Mutations in a helical minibinder against a competence protein

The starting design was a 68-residue minibinder whose two helices, joined by a loop, lay against a competence protein from Pseudoneobacillus rhizosphaerae. All structures and binding effects described here were calculated, with no measurement behind them.

Target sequence: MIRLFTVNYYIINLQMVLMMGEYNHYGKLCTRIMELDKTFLVDKEPLAVLNDTINYIDFDLKGAQPETKLIKENVNICPILGNPLHSICAFPSQAYKSDDTIWFNPIHIVKTSAHGRHTLVDLSNGYSIEVHSRLSSFNQKWQNAQFLRRMTTKREKSPFTLIVDQKKKNLLKKDSSGRYNFEIFLRK

Starting binder sequence: MSPREKYIKILKEQLEFISIIINEEMKKIDKSSSGGDSDSEDDKEELDWLILLYDLFEKKLKRLEKNQ

Here is the predicted structure of the unmutated complex.
Amino acid sequence: MIRLFTVNYYIINLQMVLMMGEYNHYGKLCTRIMELDKTFLVDKEPLAVLNDTINYIDFDLKGAQPETKLIKENVNICPILGNPLHSICAFPSQAYKSDDTIWFNPIHIVKTSAHGRHTLVDLSNGYSIEVHSRLSSFNQKWQNAQFLRRMTTKREKSPFTLIVDQKKKNLLKKDSSGRYNFEIFLRK
Amino acid sequence: MSPREKYIKILKEQLEFISIIINEEMKKIDKSSSGGDSDSEDDKEELDWLILLYDLFEKKLKRLEKNQ
Repeated sequence: MIRLFTVNYYIINLQMVLMMGEYNHYGKLCTRIMELDKTFLVDKEPLAVLNDTINYIDFDLKGAQPETKLIKENVNICPILGNPLHSICAFPSQAYKSDDTIWFNPIHIVKTSAHGRHTLVDLSNGYSIEVHSRLSSFNQKWQNAQFLRRMTTKREKSPFTLIVDQKKKNLLKKDSSGRYNFEIFLRK
Repeated sequence: MSPREKYIKILKEQLEFISIIINEEMKKIDKSSSGGDSDSEDDKEELDWLILLYDLFEKKLKRLEKNQ
């Protein structure tokens, strides 16, 4: 069962599939995180999450001092030993300032395909999402992010097992209010 | 080589790569400046992101070099 919760702080990690801006019921811009098996809100804007992630490496280089604070907020963070460049685990689908941008972890994109003038992105957790970007533009952004990531993970091989139901697709769609239907994810 | 020195070396290589693709994006924008189509806007969006990314990585590099 997938739990709904809000956390105060989040570091992008190997479980993160994508993230996007989402307004809470007070009208504050938060970040919706989709991990492989759960979704939740972070009480920070997407760029703040990204910046916190880029700066997190200082804790690993200086020892484990306040990282225990991050772990205790019921966030499933995969342990990452000694790799200071985990911060390159996200790239934006559109303008980075846009509320509509989806931030993707490049390791969790299985394939991309044309969907009209847009891109259908198949994810490693078996879900798909349509992004409002042309396929060639999205693929270039994905390739750039992959190059940057590979500079830090030269010997690393992803242990993730892809579970894809080829006969059924769980498509994340934007409704008339501009919000994605993460409720279908919660039914697991 | 220490993990810190290895990280600094990798970060410098990433900054160089980002520089190269920033220049490539600027060339795409120059070639399409008369068009004004959606490809031009995508290139400007990517350029803005790459510039931000460069700035973030450069600040990180300076912080790491200062804390030797």

The binder's first helix presented Gln14, Phe17 and Ile18 to the target's Leu148. On the second helix, Trp49 sat among the target's Leu50, Pro92, Tyr96 and Trp103, while Asp39 formed a salt bridge with target Arg134. Mutations, always in the binder, were made on the best design so far, called the incumbent.

1. The first mutant carried leucine in place of Tyr7, glutamate in place of both Trp49 and Leu52, and histidine in place of Leu56. Tyr7 had touched the target's Ile57, Pro84 and Leu85, Trp49 its aromatic-rich pocket, Leu52 its Tyr96 and Leu56 its Ile54. The combination was predicted to diminish binding greatly. The binder could not be placed reliably, so new contacts were unknown. Putting charges against a hydrophobic surface was probably costly, although no single mutation could be blamed.

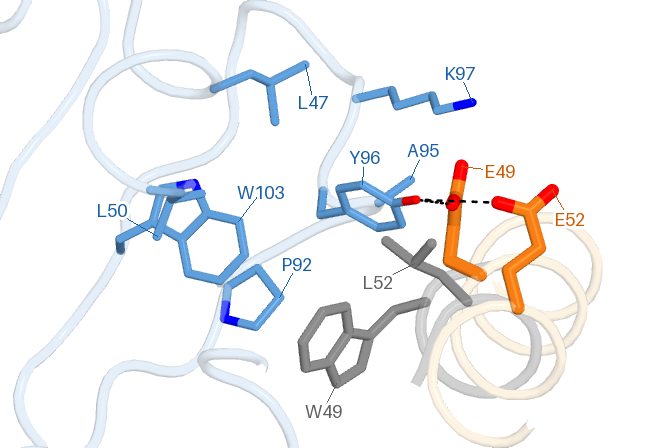
Glutamate in place of Trp49 and Leu52, near target Leu50, Pro92, Tyr96 and Trp103, with old side chains gray, new ones orange and target residues blue. Here and below, any dashes link polar atoms that lie close in one sampled model; the text follows the consensus of the predictions, so the two can differ.

2. Glutamate was put in place of Asp42, a second-helix residue that only grazed the target's Arg134 and Ser137. This was predicted to boost binding, and the mutant became the incumbent. Glu42 formed a salt bridge with Arg134 and hydrogen bonds with target Ser133 and Ser137. The extra methylene group probably brought the same negative charge within reach of these partners.

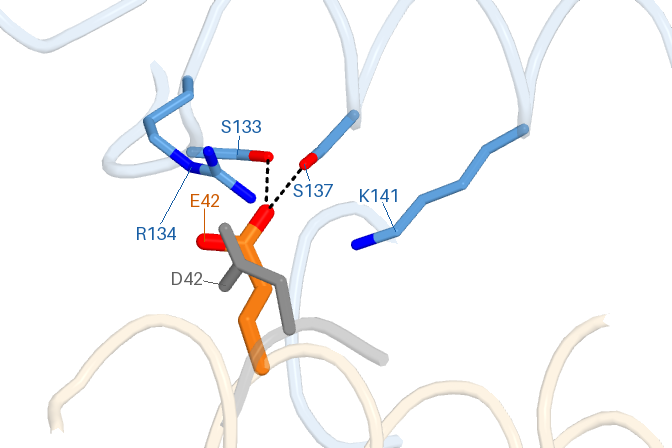
Glutamate in place of Asp42, with target Ser133, Arg134, Ser137 and Lys141.

3. Farther along that helix, leucine stood in place of Lys60, which had touched target Ile57, hydrogen-bonded to the backbone of Ile54 and formed a salt bridge with Asp58. A boost in binding was predicted, and the leucine was carried forward. It packed against both isoleucines, while the binder's Leu64 gained contact with Asp58. Covering this hydrophobic patch was apparently worth more than the lysine's polar bonds.

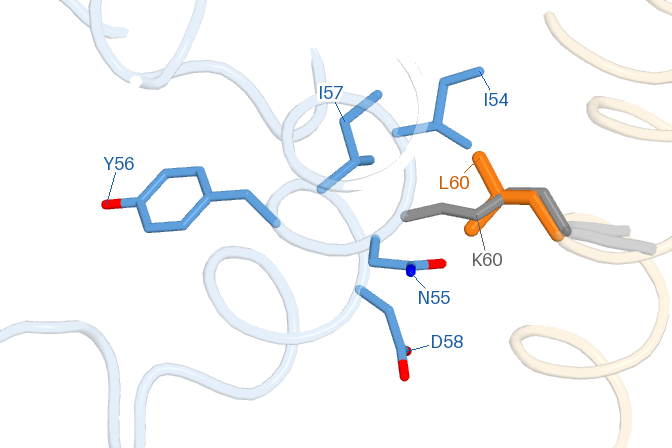
Leucine in place of Lys60, with target Ile54, Ile57 and Asp58.

4. Methionine was tried in place of Trp49, the residue lodged among target Leu50, Pro92, Tyr96 and Trp103. This mutation alone was predicted to diminish binding sharply. Met49 kept Pro92 and reached target Lys141 but left the rest of the pocket, and the binder's Glu42 lost hydrogen bonds. Hydrophobicity alone seemed insufficient: the site probably needed the broad indole ring, which the earlier glutamate also lacked.

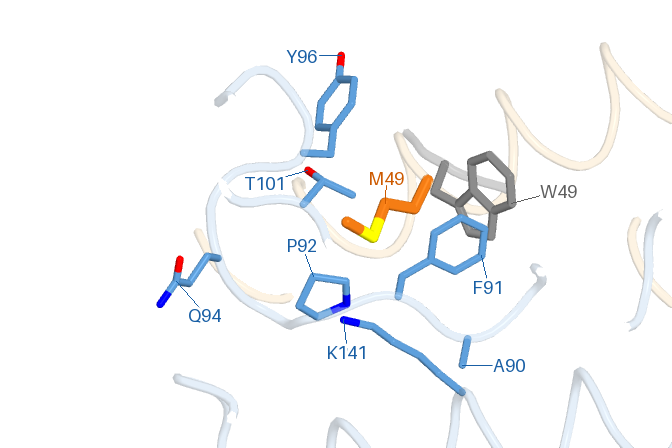
Methionine in place of Trp49, with target Pro92, Tyr96 and Lys141.

5. This mutant had glutamate in place of Asp43, a second-helix residue without a persistent target contact. Predicted binding was essentially unchanged, and the incumbent stayed. Glu43 found no lasting partner either, suggesting that a longer acid helped only where it brought something within reach.

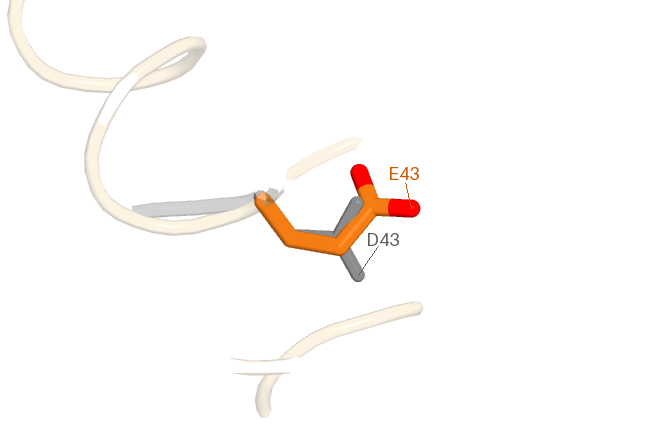
Glutamate in place of Asp43, with no target residue near enough to draw.

6. Tyrosine in place of Phe17 was combined with glutamate in place of Lys28, lysine in place of Asp48 and valine in place of Leu56. Phe17 had rested on target Asn144, Phe147, Leu148 and Met151, Lys28 had hydrogen-bonded to Gln140, and Asp48 and Leu56 had touched Tyr96 and Ile54 respectively. Together they were predicted to diminish binding severely. Tyr17 lost Asn144, Glu28 had no stable partner and Lys48 scarcely reached Tyr96. Val56 still met Ile54, but the binder's Leu60 no longer did. Several small losses may have added up, though their shares could not be separated.

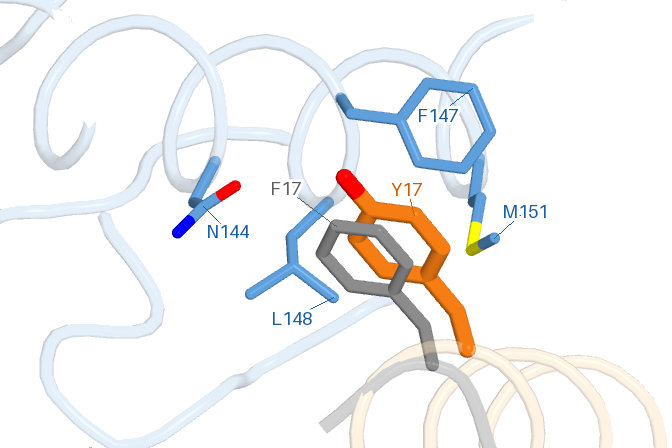
Tyrosine in place of Phe17, with target Asn144, Phe147, Leu148 and Met151.

7. On the first helix, methionine was put in place of Ile21, which lay against target Asn144. The prediction showed no appreciable change in binding, and isoleucine was retained. Met21 additionally reached target Phe147 and Leu148, but the binder's Phe17 lost Asn144 and Leu148, so one residue's gain may have offset its neighbour's loss.

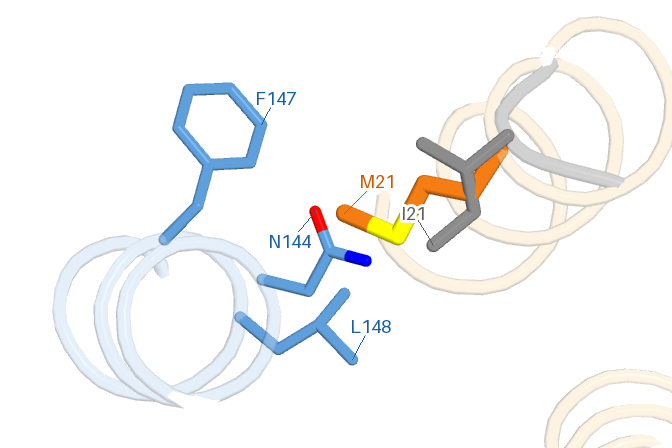
Methionine in place of Ile21, with target Asn144, Phe147 and Leu148.

8. Here lysine stood in place of Arg4, isoleucine in place of both Glu13 and Leu56, and valine in place of Phe17. Arg4 had formed a salt bridge with target Asp58, Glu13 had brushed Met151, Leu56 had touched Ile54, and Phe17 had covered the patch around Leu148. The set was predicted to diminish binding and was not kept. The binder shifted, losing the salt bridge and the hydrogen bond from its Gln14 to the Leu148 backbone. Ile13 met target Thr152, while Val17 and Ile56 kept their hydrophobic partners. The lost polar bonds or the smaller side chain at position 17 could have been responsible, but neither was isolated.

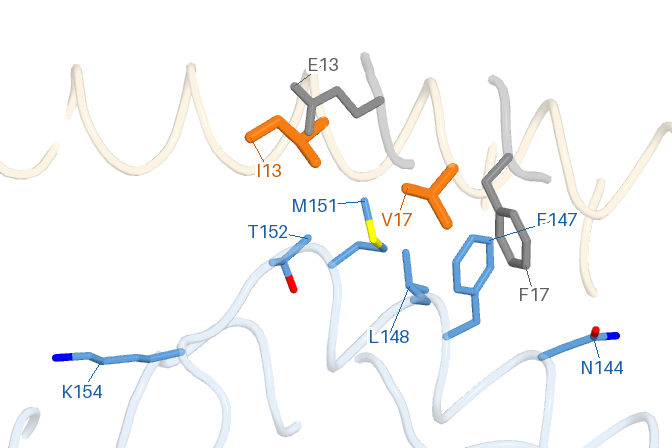
Valine in place of Phe17 and isoleucine in place of Glu13, with target Phe147, Leu148, Met151 and Thr152.

9. Threonine was introduced in place of Tyr7, which in the incumbent leaned on target Leu61. Binding was predicted to remain about the same, so the incumbent stood. Thr7 touched both Leu61 and target Leu85, and the binder's Leu11 also reached Leu85. A large ring appeared dispensable here.

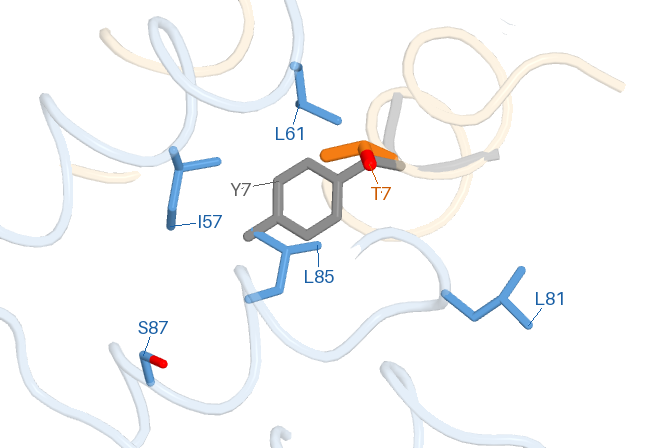
Threonine in place of Tyr7, with target Ile57, Leu61 and Leu85.

10. In the connecting loop, asparagine went in place of Gly36, which had no regular contact with the target. The mutation was predicted to be neutral for binding and was dropped. Asn36 likewise made no lasting contact, which probably explained the tolerance.

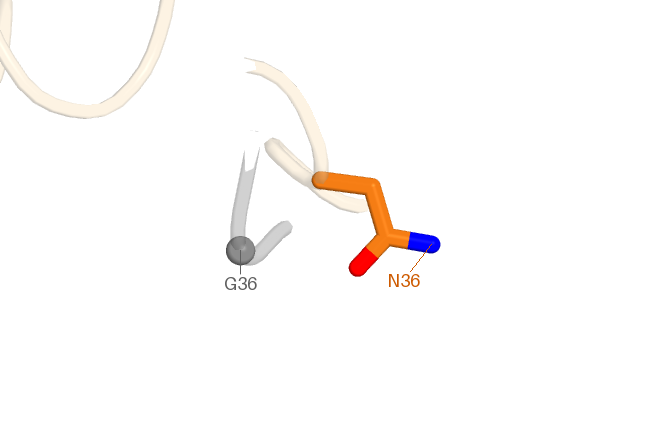
Asparagine in place of Gly36, with no target residue close enough to show.

11. This mutant carried phenylalanine in place of Leu52, which packed against target Tyr96. Predicted binding hardly moved, and leucine stayed. The ring kept Tyr96 and added target Leu47, while the binder's Asp48 lost Tyr96 and its Leu60 lost Ile57. The extra bulk seemed to redistribute packing without improving it.

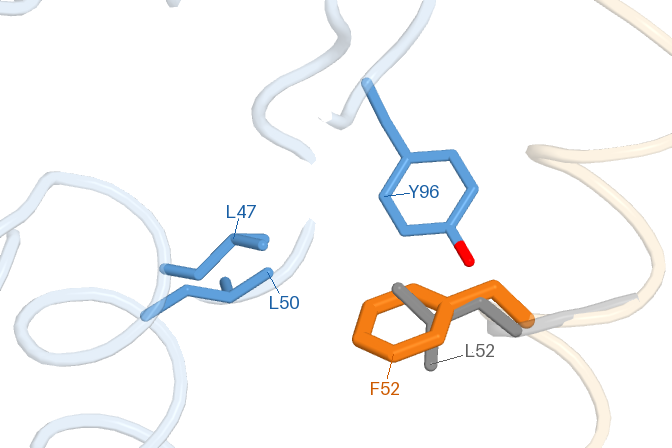
Phenylalanine in place of Leu52, with target Leu47, Leu50 and Tyr96.

12. Glutamine was put in place of Lys28, the first-helix residue hydrogen-bonded to target Gln140. No clear effect on binding was predicted, and the incumbent remained. Gln28 lost the bond, which therefore probably contributed little and was unlikely by itself to explain the decline of mutant 6.

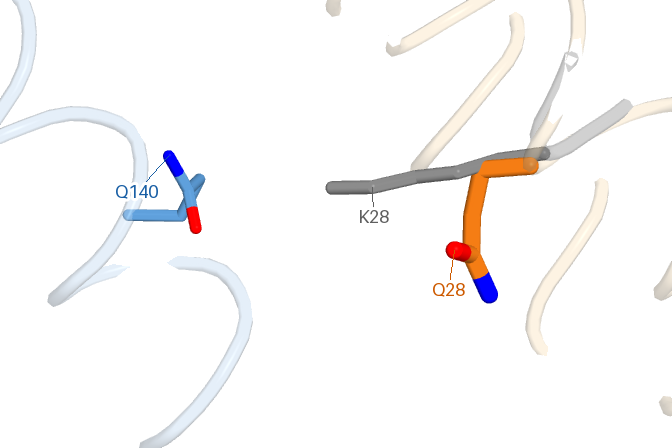
Glutamine in place of Lys28, with target Gln140.

13. Near the binder's C terminus, glutamine stood in place of Asn67, which only skimmed target Asp58 and Lys62. This left predicted binding much as before and was not adopted. The longer amide rested against Lys62, a peripheral contact that was presumably worth little.

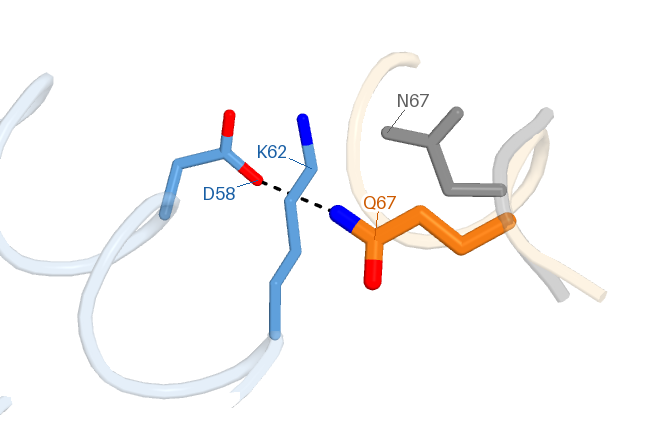
Glutamine in place of Asn67, with target Asp58 and Lys62.

14. Valine was tried in place of Ile10, a first-helix residue touching target Met151 and Thr152. The mutant was predicted to bind about as well as the incumbent, which was kept. Val10 preserved both contacts and added target Leu85, suggesting that either branched side chain fitted.

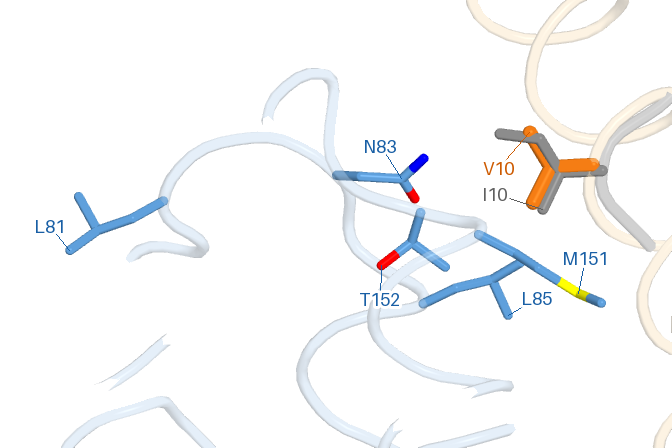
Valine in place of Ile10, with target Leu85, Met151 and Thr152.

15. Threonine in place of Tyr7 was combined with phenylalanine in place of Ile21, aspartate in place of Glu45 and tyrosine in place of Glu46. The old residues had touched target Leu61, Asn144, Ala95 and Lys141, respectively. The combination was predicted to boost binding and became the incumbent. Each position kept its partner. Thr7 added target Leu85 and a hydrogen bond to Asn83, Phe21 added Leu148, and Tyr46 hydrogen-bonded to Asn144, although the binder's Phe17 and Glu42 gave up some contacts. The new rings may have covered the target helix better. Threonine alone had been neutral, so the gain probably required some of the other mutations, but which ones remained unresolved.

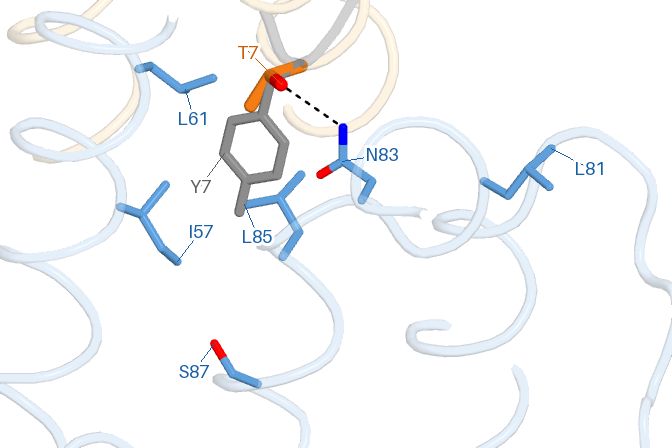
Threonine in place of Tyr7, with target Leu61, Asn83 and Leu85.

Mutant 15 was the best design overall, carrying Thr7, Phe21, Glu42, Asp45, Tyr46 and Leu60. Its interface was modelled with confidence, and it was predicted to bind far better than the starting design.

Final binder sequence: MSPREKTIKILKEQLEFISIFINEEMKKIDKSSSGGDSDSEEDKDYLDWLILLYDLFEKLLKRLEKNQ

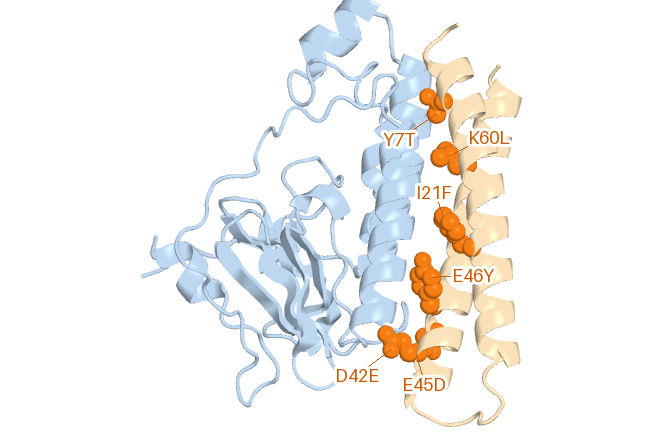
The final complex, with the target pale blue, the binder pale orange and side chains that differ from the start as orange spheres.

The predictions favored tryptophan at binder position 49, in the pocket formed by target Leu50, Pro92, Tyr96 and Trp103. They also favored glutamate at 42, long enough to reach target Ser133 and Arg134, and leucine at 60 against target Ile54. Less directly, they supported hydrophobic residues at 52 and 56, Gln14 bonded to the target's Leu148 backbone, and aromatic rings at 17, 21 and 46 along the target surface from Lys141 to Met151. Binder positions 7, 10, 28, 36, 43 and 67 tolerated the single mutations tried. The predictions argued most clearly against shrinking Trp49 and, with evidence only from combined mutations, against replacing Phe17 or placing charges on the hydrophobic face of the second helix.